Mutating a minibinder against a bacterial DNA methylase

The target was a bacterial DNA methylase, possibly just one domain of it: MRRTAHHALLREAKDRWYVPDPNKAGDLEKLRERSLFKEFEEYWISSQKRLKVFRLEAVRIGFKKAWQERDYATIITVARKVPENVLQEDPKLLMWYDQAVTRMGGE

The starting design was an 81-residue minibinder: GAEPPLSPEQQARFEARFYRYARVLIKHDVRRGKSPEEILAKAREMLEIAFPGQPRRAARYFDETVPELRARIAAERARLQ

A model of the two together, with the target as the first chain:
């Protein structure tokens, strides 16, 4: 295995070992959101033109963060991998995609 | 920071698209038993994203579209009876 792939795998494993404080409900939600965002990053990196398996919650967390950071290109990249009917039935995903395209000079 | 506002041309094109998006939302949500108020709340969220940092403008545009949205919701509910 190449050093870069091993390093990336090791870094991911360290992130997954964060142990939340079980006495704080907020820590569990933060861990869940971090896990969902890491799934979103996998969708972004994926070479698949259409994602065969994905969690809609991960797409929502990823789009929300990318929108807040004005990262319109990431929204467009992942949106094109999601089935059109899924986007059209989710108002926030649809609007983030539509507005990202618009702001990058599209329609 | 707030996203930059749309140009007048971009805004006019969005307004033409909005009713197409709203039609899909209404058809989907009416079939799933959502109330008119739930559907209108989602349409409002669409406009808040389209008018970033401009909540009064989003509210005015929403208020102007409510009669047409309610008419379309009622028509879709009637179609499914």
């Amino acid at each position: 295995m190449r050093r870069t792939a091993h390093h990336a795998l090791l870094r991911e494993a360290k992130d997954r070992w964060y142990v939340p404080d079980p006495n704080k409900a907020g820590d569990l939600e933060k861990l869940r959101e971090r896990s969902l965002f890491k799934e979103f990053e996998e969708y972004w990196i994926s070479s698949q033109k259409r994602l065969k398996v994905f969690r809609l919650e991960a797409v929502r967390i990823g789009f929300k963060k990318a929108w807040q950071e004005r990262d319109y290109a990431t929204i467009i990249t992942v949106a094109r991998k999601v089935p059109e009917n899924v986007l059209q039935e989710d108002p926030k995903l649809l609007m983030w995609y539509d507005q990202a395209v618009t702001r990058m000079g599209g329609e | 920071g707030a996203e930059p506002p749309l140009s007048p041309e971009q805004q006019a094109r969005f307004e033409a698209r909005f009713y197409r998006y709203a039609r899909v939302l209404i058809k989907h949500d009416v079939r799933r038993g959502k109330s008119p108020e739930e559907i209108l709340a989602k349409a409002r969220e669409m406009l808040e994203i389209a008018f970033p940092g401009q909540p009064r403008r989003a509210a005015r545009y929403f208020d102007e579209t409510v009669p047409e949205l309610r008419a379309r919701i009622a028509a879709e509910r009637a179609r499914l009876q």

All structures here were computed, so every effect on binding is a prediction rather than a measurement.

1. The first variant carried A2W, in the binder's opening loop, where the alanine made a backbone hydrogen bond to target R70. Binding-wise, it was predicted to be severely impaired relative to the starting design, our first baseline. It had no reliable bound position, so its contacts could not be read. Perhaps the bulky indole disturbed the loop's approach to R70.

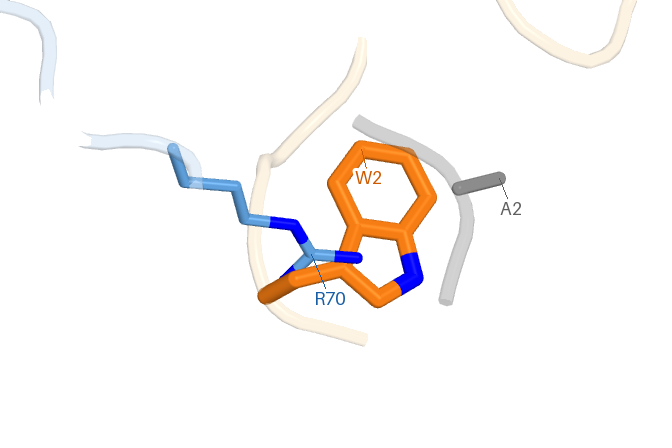
A2W near target R70, overlaid on the earlier pose, with the old side chain gray, the new one orange and target residues blue. Dashes in these pictures mark polar contacts in a single prediction; the discussion ignores those that don't recur across predictions.

2. Next door, G1Y replaced a glycine that only grazed target R70. In this variant, predicted recognition of the target was far poorer. The binder could not be placed with confidence, and so faint an original contact did not explain a loss of that size.

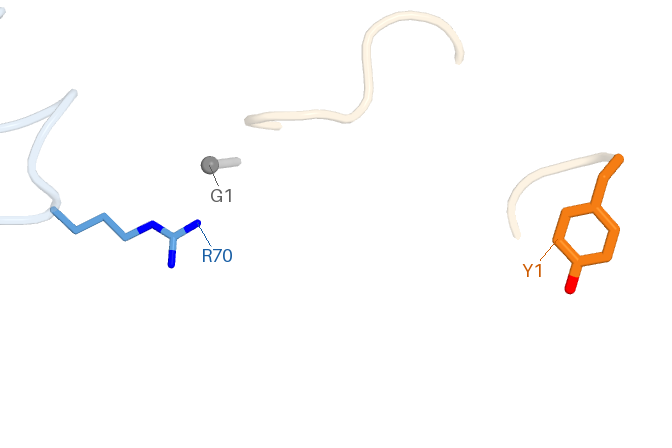
G1Y and target R70, with the variant superimposed on the earlier pose.

3. L6F + E45A changed a loop leucine that rested against target R103 and a helix 2 glutamate that lay along target K92, forming a salt bridge with it. Swapping in the pair was predicted to leave a much weaker binder. No trustworthy complex emerged. Alanine could not pair with a lysine's charge, and phenylalanine may have crowded R103, but either mutation could have been responsible.

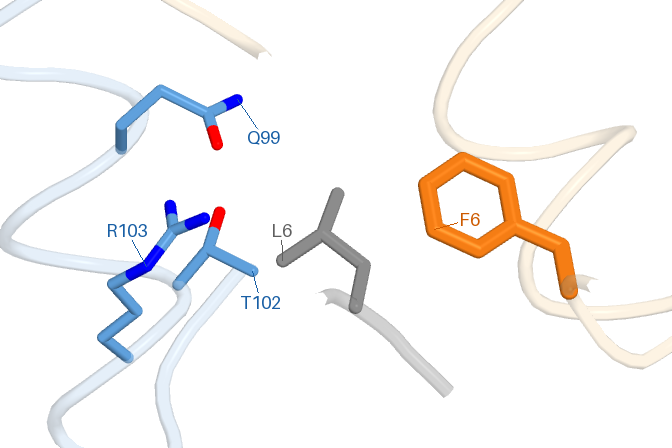
L6F beside target Q99, T102 and R103, overlaid on the earlier pose.

4. P4W + F14H altered a loop proline with a backbone hydrogen bond to target R103 and a helix 1 phenylalanine that sat against target M95. Binding-wise, the variant was computed to be badly impaired. Its placement on the target was uncertain. A smaller, polar histidine would plausibly be a poor partner for methionine, although this pair alone could not separate the two mutations.

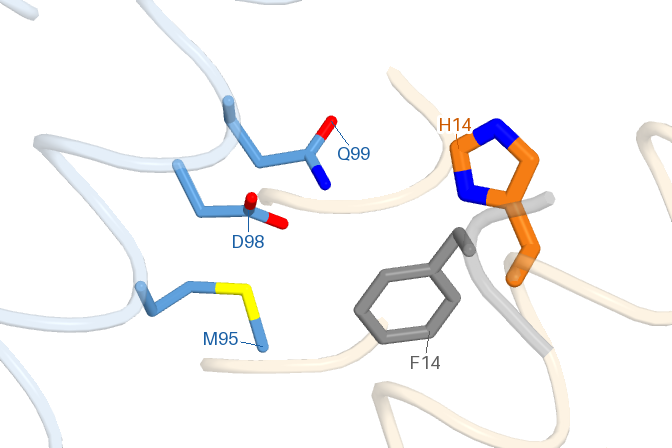
F14H with target M95, D98 and Q99.

5. Y21W enlarged a helix 1 tyrosine that nestled against target L94, M95 and D98 and hydrogen-bonded to D98. In the Y21W variant, modelled recognition was much poorer. There was no convincing bound arrangement. Tyrosine offered a ring for the nonpolar residues and a hydroxyl for the aspartate, and tryptophan probably could not serve both in the same space.

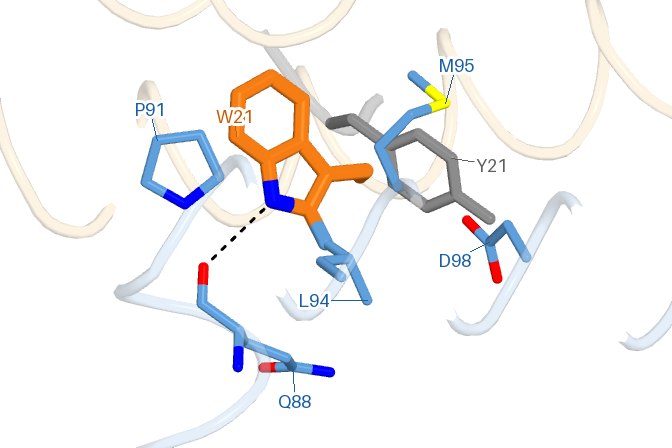
Y21W among target P91, L94, M95 and D98.

6. P4W + R13K revisited the proline bonded to target R103 and changed a helix 1 arginine that leaned on target E107 in a salt bridge. These swaps were predicted to leave an about equally good binder, and the baseline stayed. W4 lay against R103, K13 found no lasting partner, and binder H28 lost touch with target E89. The E107 bridge therefore looked dispensable, and the tolerance of P4W here made F14H the likelier cause of the loss in variant 4.

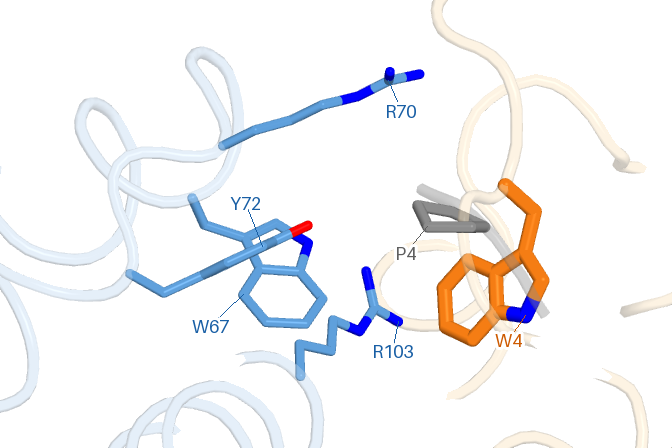
P4W with target W67, R70, Y72 and R103.

7. Y21V + V24F changed two helix 1 residues, the tyrosine on target L94, M95 and D98 and a valine touching target Q88. Binding-wise, the prediction was a heavily impaired variant. It did not settle into a credible complex. Losing both ring and hydroxyl at position 21 was a likely cause, though extra bulk at position 24 may have contributed.

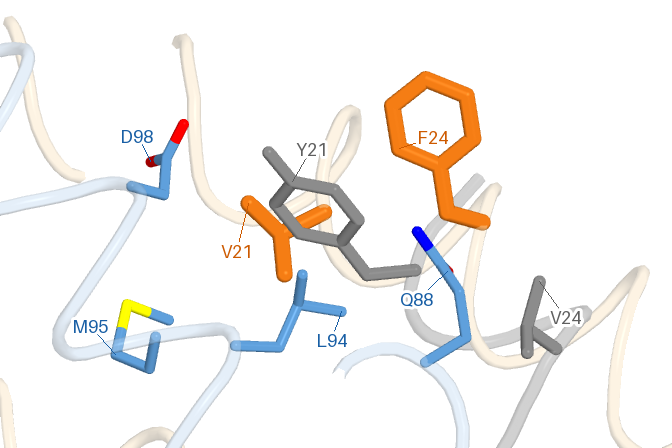
Y21V + V24F facing target Q88, L94, M95 and D98.

8. Farther along helix 1, H28W replaced a histidine that rested on target E89. In this variant, predicted recognition was better, and it became the baseline. W28 kept the packing and added a hydrogen bond to E89, while binder K27 gained a salt bridge to the same glutamate. An indole combines a broad face with an NH donor, which may have suited this acidic side chain better than the smaller histidine ring did.

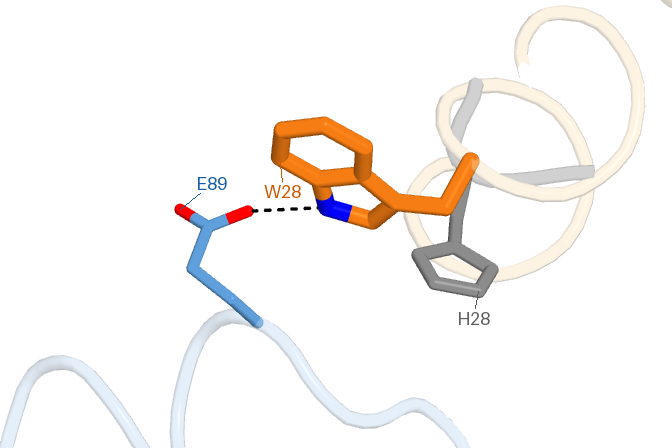
H28W and target E89, with the old binder superimposed on the new pose.

9. On that baseline, I49Y changed a helix 2 isoleucine that touched target W67, M95 and W96 and made a backbone hydrogen bond to W67. Swapping in tyrosine was expected to leave binding about as strong, and it was not kept. Y49 retained the backbone bond and lay against target K64, K92, M95 and W96, while binder M46 lost contact with K92. The site apparently had room for a ring, with gains and losses roughly cancelling.

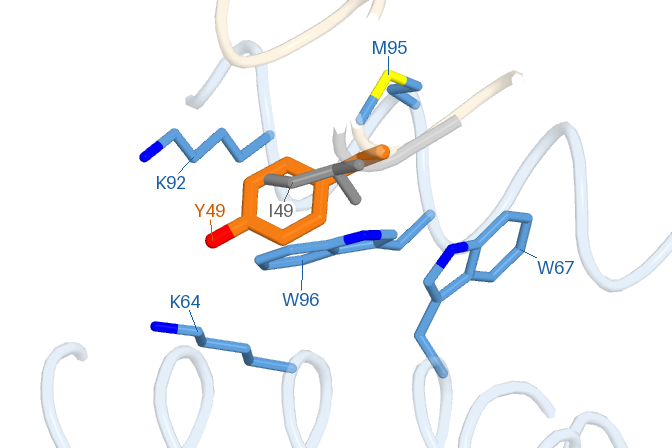
I49Y among target K64, W67, K92, M95 and W96.

10. A2Y + R17Y replaced the loop alanine, by now only brushing target R70, and a helix 1 arginine that lay against target D98 in a salt bridge. Binding-wise, the variant was predicted to be greatly impaired. No dependable placement was found. Removing the charge opposite D98 was one plausible cause, but a large ring at position 2 had already been costly on its own.

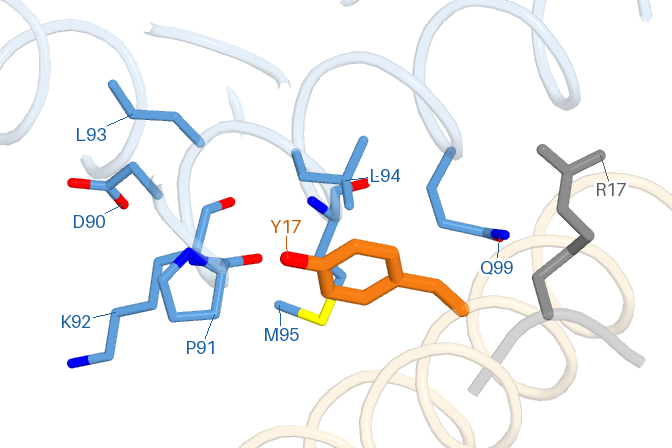
R17Y overlaid on the earlier pose, with target residues including P91, L94, M95 and Q99.

11. M46L exchanged a helix 2 methionine that fitted against target P91, K92 and M95. In the M46L variant, computed recognition was far poorer. Leucine touched the same residues, so the contacts alone did not explain the drop. Possibly the flexible, unbranched methionine followed this surface in a way that branched leucine could not, despite their similar size and hydrophobicity.

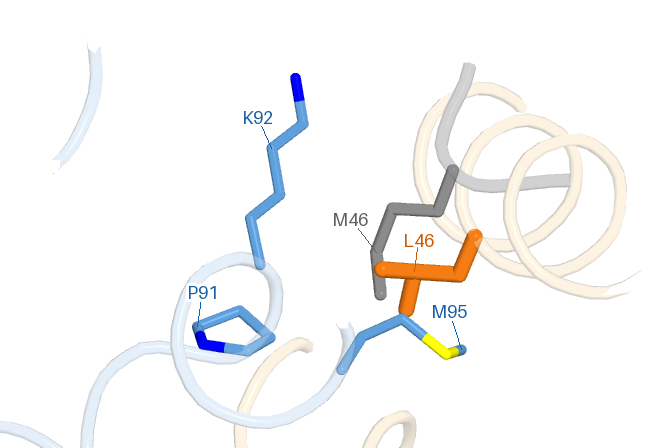
M46L against target P91, K92 and M95.

12. R17H + E45Q changed the binder's salt-bridge partners for target D98 and K92, respectively. Swapping in both was predicted to leave a far weaker binder. H17 scarcely reached D98, and Q45 held no stable contact with the target. This suggested that polarity was no substitute for charge and reach, although the cost could not be divided between the two sites.

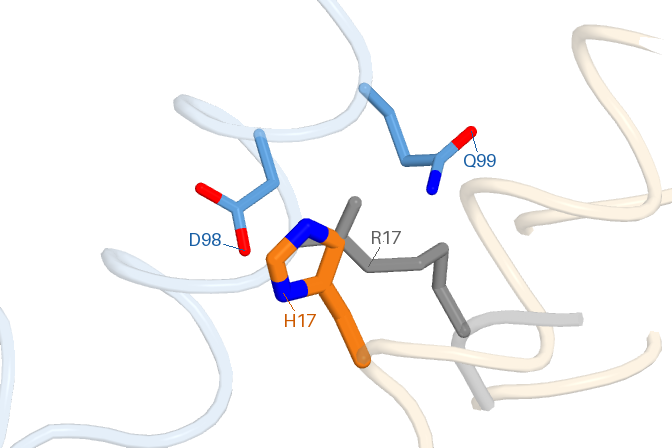
R17H near target D98 and Q99.

13. E15Q + S35T altered a helix 1 glutamate and a loop serine, neither in steady contact with the target. Binding-wise, this variant was predicted to be improved, and both mutations joined H28W in the baseline. The new residues did not engage the target either, but binder A50 gained packing against target M95, while I49 gave up its packing against target W67. The effect was presumably indirect, perhaps through overall charge or helix positioning, and neither mutation could be credited alone.

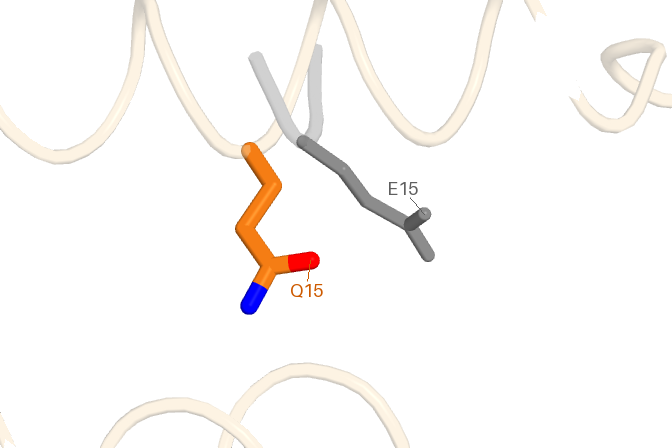
E15Q, with no target residue near enough to be drawn.

14. G1N + I49Y changed the glycine that skimmed target R70 and the isoleucine, which now sat on target K92, M95 and W96 with its backbone bond to W67. Predicted recognition was intact but no better, so the baseline stood. N1 still hardly met R70, while Y49 kept the backbone bond and touched target K64, K92 and W96. Binder A50 switched its backbone hydrogen bond from target R103 to W67, and binder P52 came against target W67 and Q68. These gains may have been offset as binder E45 and M46 both let go of K92.

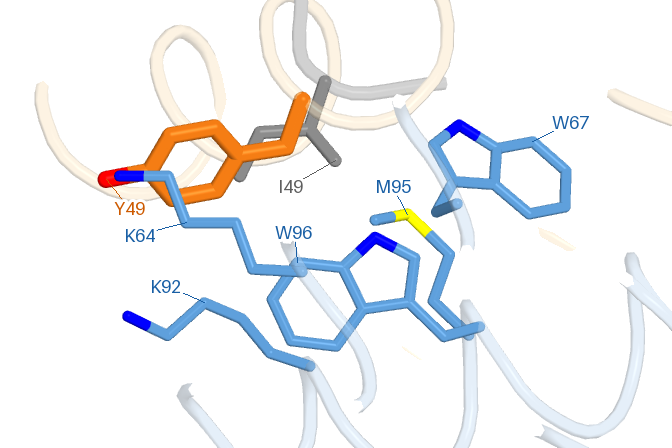
I49Y, from G1N + I49Y, with target K64, W67, K92, M95 and W96.

15. I49Y then appeared alone on the same baseline, replacing the isoleucine on target K92, M95 and W96. The swap was predicted to leave a roughly equal binder and was not carried forward. Y49 made the same contacts as in variant 14, A50 again traded target R103 for W67, P52 met W67, and M46 lost target K92. Tyrosine seemed to redistribute contacts without adding any net benefit.

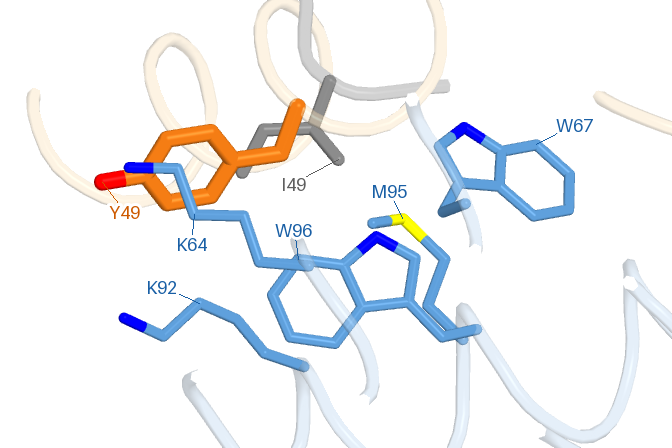
I49Y alone, surrounded by target K64, W67, K92, M95 and W96.

16. R13Y + V24S replaced an arginine that now only grazed target E107 and a valine that had come to rest on target E89, D90 and P91. Binding-wise, the variant was modelled as severely impaired. Its position on the target was unreliable. Since R13 contributed little contact, I would suspect the loss of valine's nonpolar surface beside P91, though a disruptive tyrosine at position 13 could not be excluded.

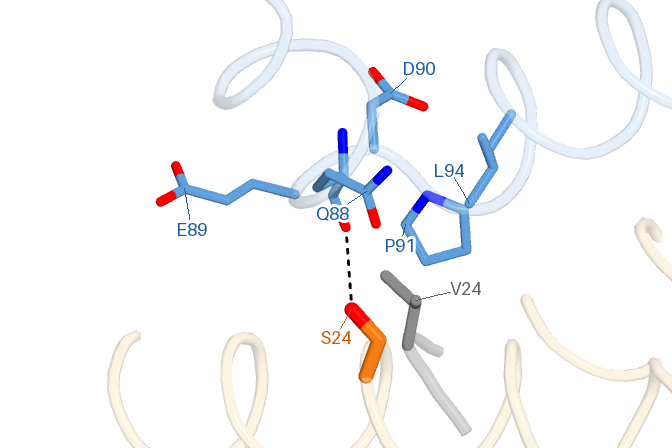
V24S beside target Q88, E89, D90, P91 and L94.

17. R17N + Y21H changed neighbours on helix 1. R17 formed a salt bridge with target D98 and a hydrogen bond to T102, while Y21 lay across target L94, M95, D98 and Q99, hydrogen-bonding to D98 and Q99. In this variant, predicted recognition was far poorer. No well-defined complex resulted. Both replacements were shorter and probably could not maintain the network around D98, though their separate effects were unknown.

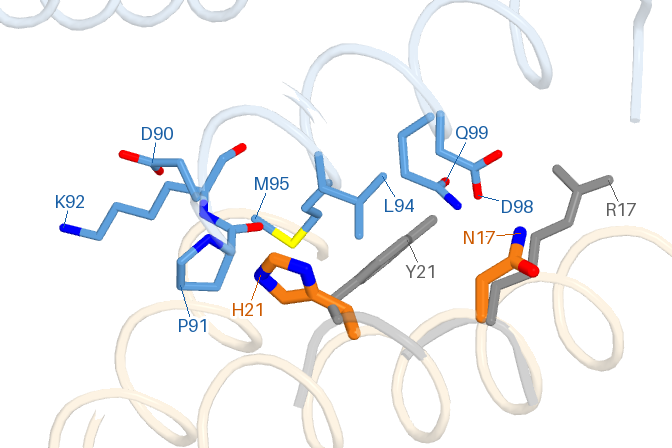
R17N + Y21H overlaid on the earlier pose, with target residues including L94, M95, D98 and Q99.

The best design overall was variant 13, carrying E15Q + H28W + S35T. It had a confidently modelled interface and was predicted to bind far better than the starting design.

Its sequence was: GAEPPLSPEQQARFQARFYRYARVLIKWDVRRGKTPEEILAKAREMLEIAFPGQPRRAARYFDETVPELRARIAAERARLQ

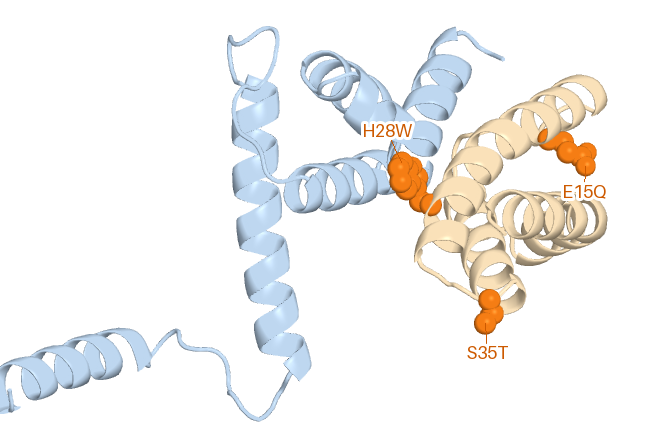
The whole final complex, with the target pale blue, the binder pale orange and the side chains of E15Q + H28W + S35T as orange spheres.

So what did this target want from a binder? The predictions favored two helices covering the nonpolar surface around target P91, L94, M95 and W96. On helix 1, that meant tyrosine at position 21, with a ring for packing and a hydroxyl for hydrogen bonding. Around it were nonpolar side chains, with V24 and L25 on target P91 and F14 on target Q99. On helix 2, position 46 preferred methionine to leucine, whereas position 49 accepted isoleucine or tyrosine. Beside it, A50 touched target M95 and made a backbone bond to R103.

Around that core, the predictions favored complementary charges, with binder R17 and R20 opposite target D98, E45 opposite target K92, and E3 opposite target R103. The evidence for R17 and E45 came only from paired mutations, and R20 and E3 were never varied. Tryptophan was favored at position 28, although its contact with target E89 was not among those seen in the final complex. Q15 and T35 were favored as a pair, without direct contact.

The predictions argued against large aromatic residues at binder positions 1 and 2, tryptophan at 21 and leucine at 46. Less directly, they also argued against shrinking Y21, making position 14 or 24 polar, and removing the charges that faced target D98 and K92.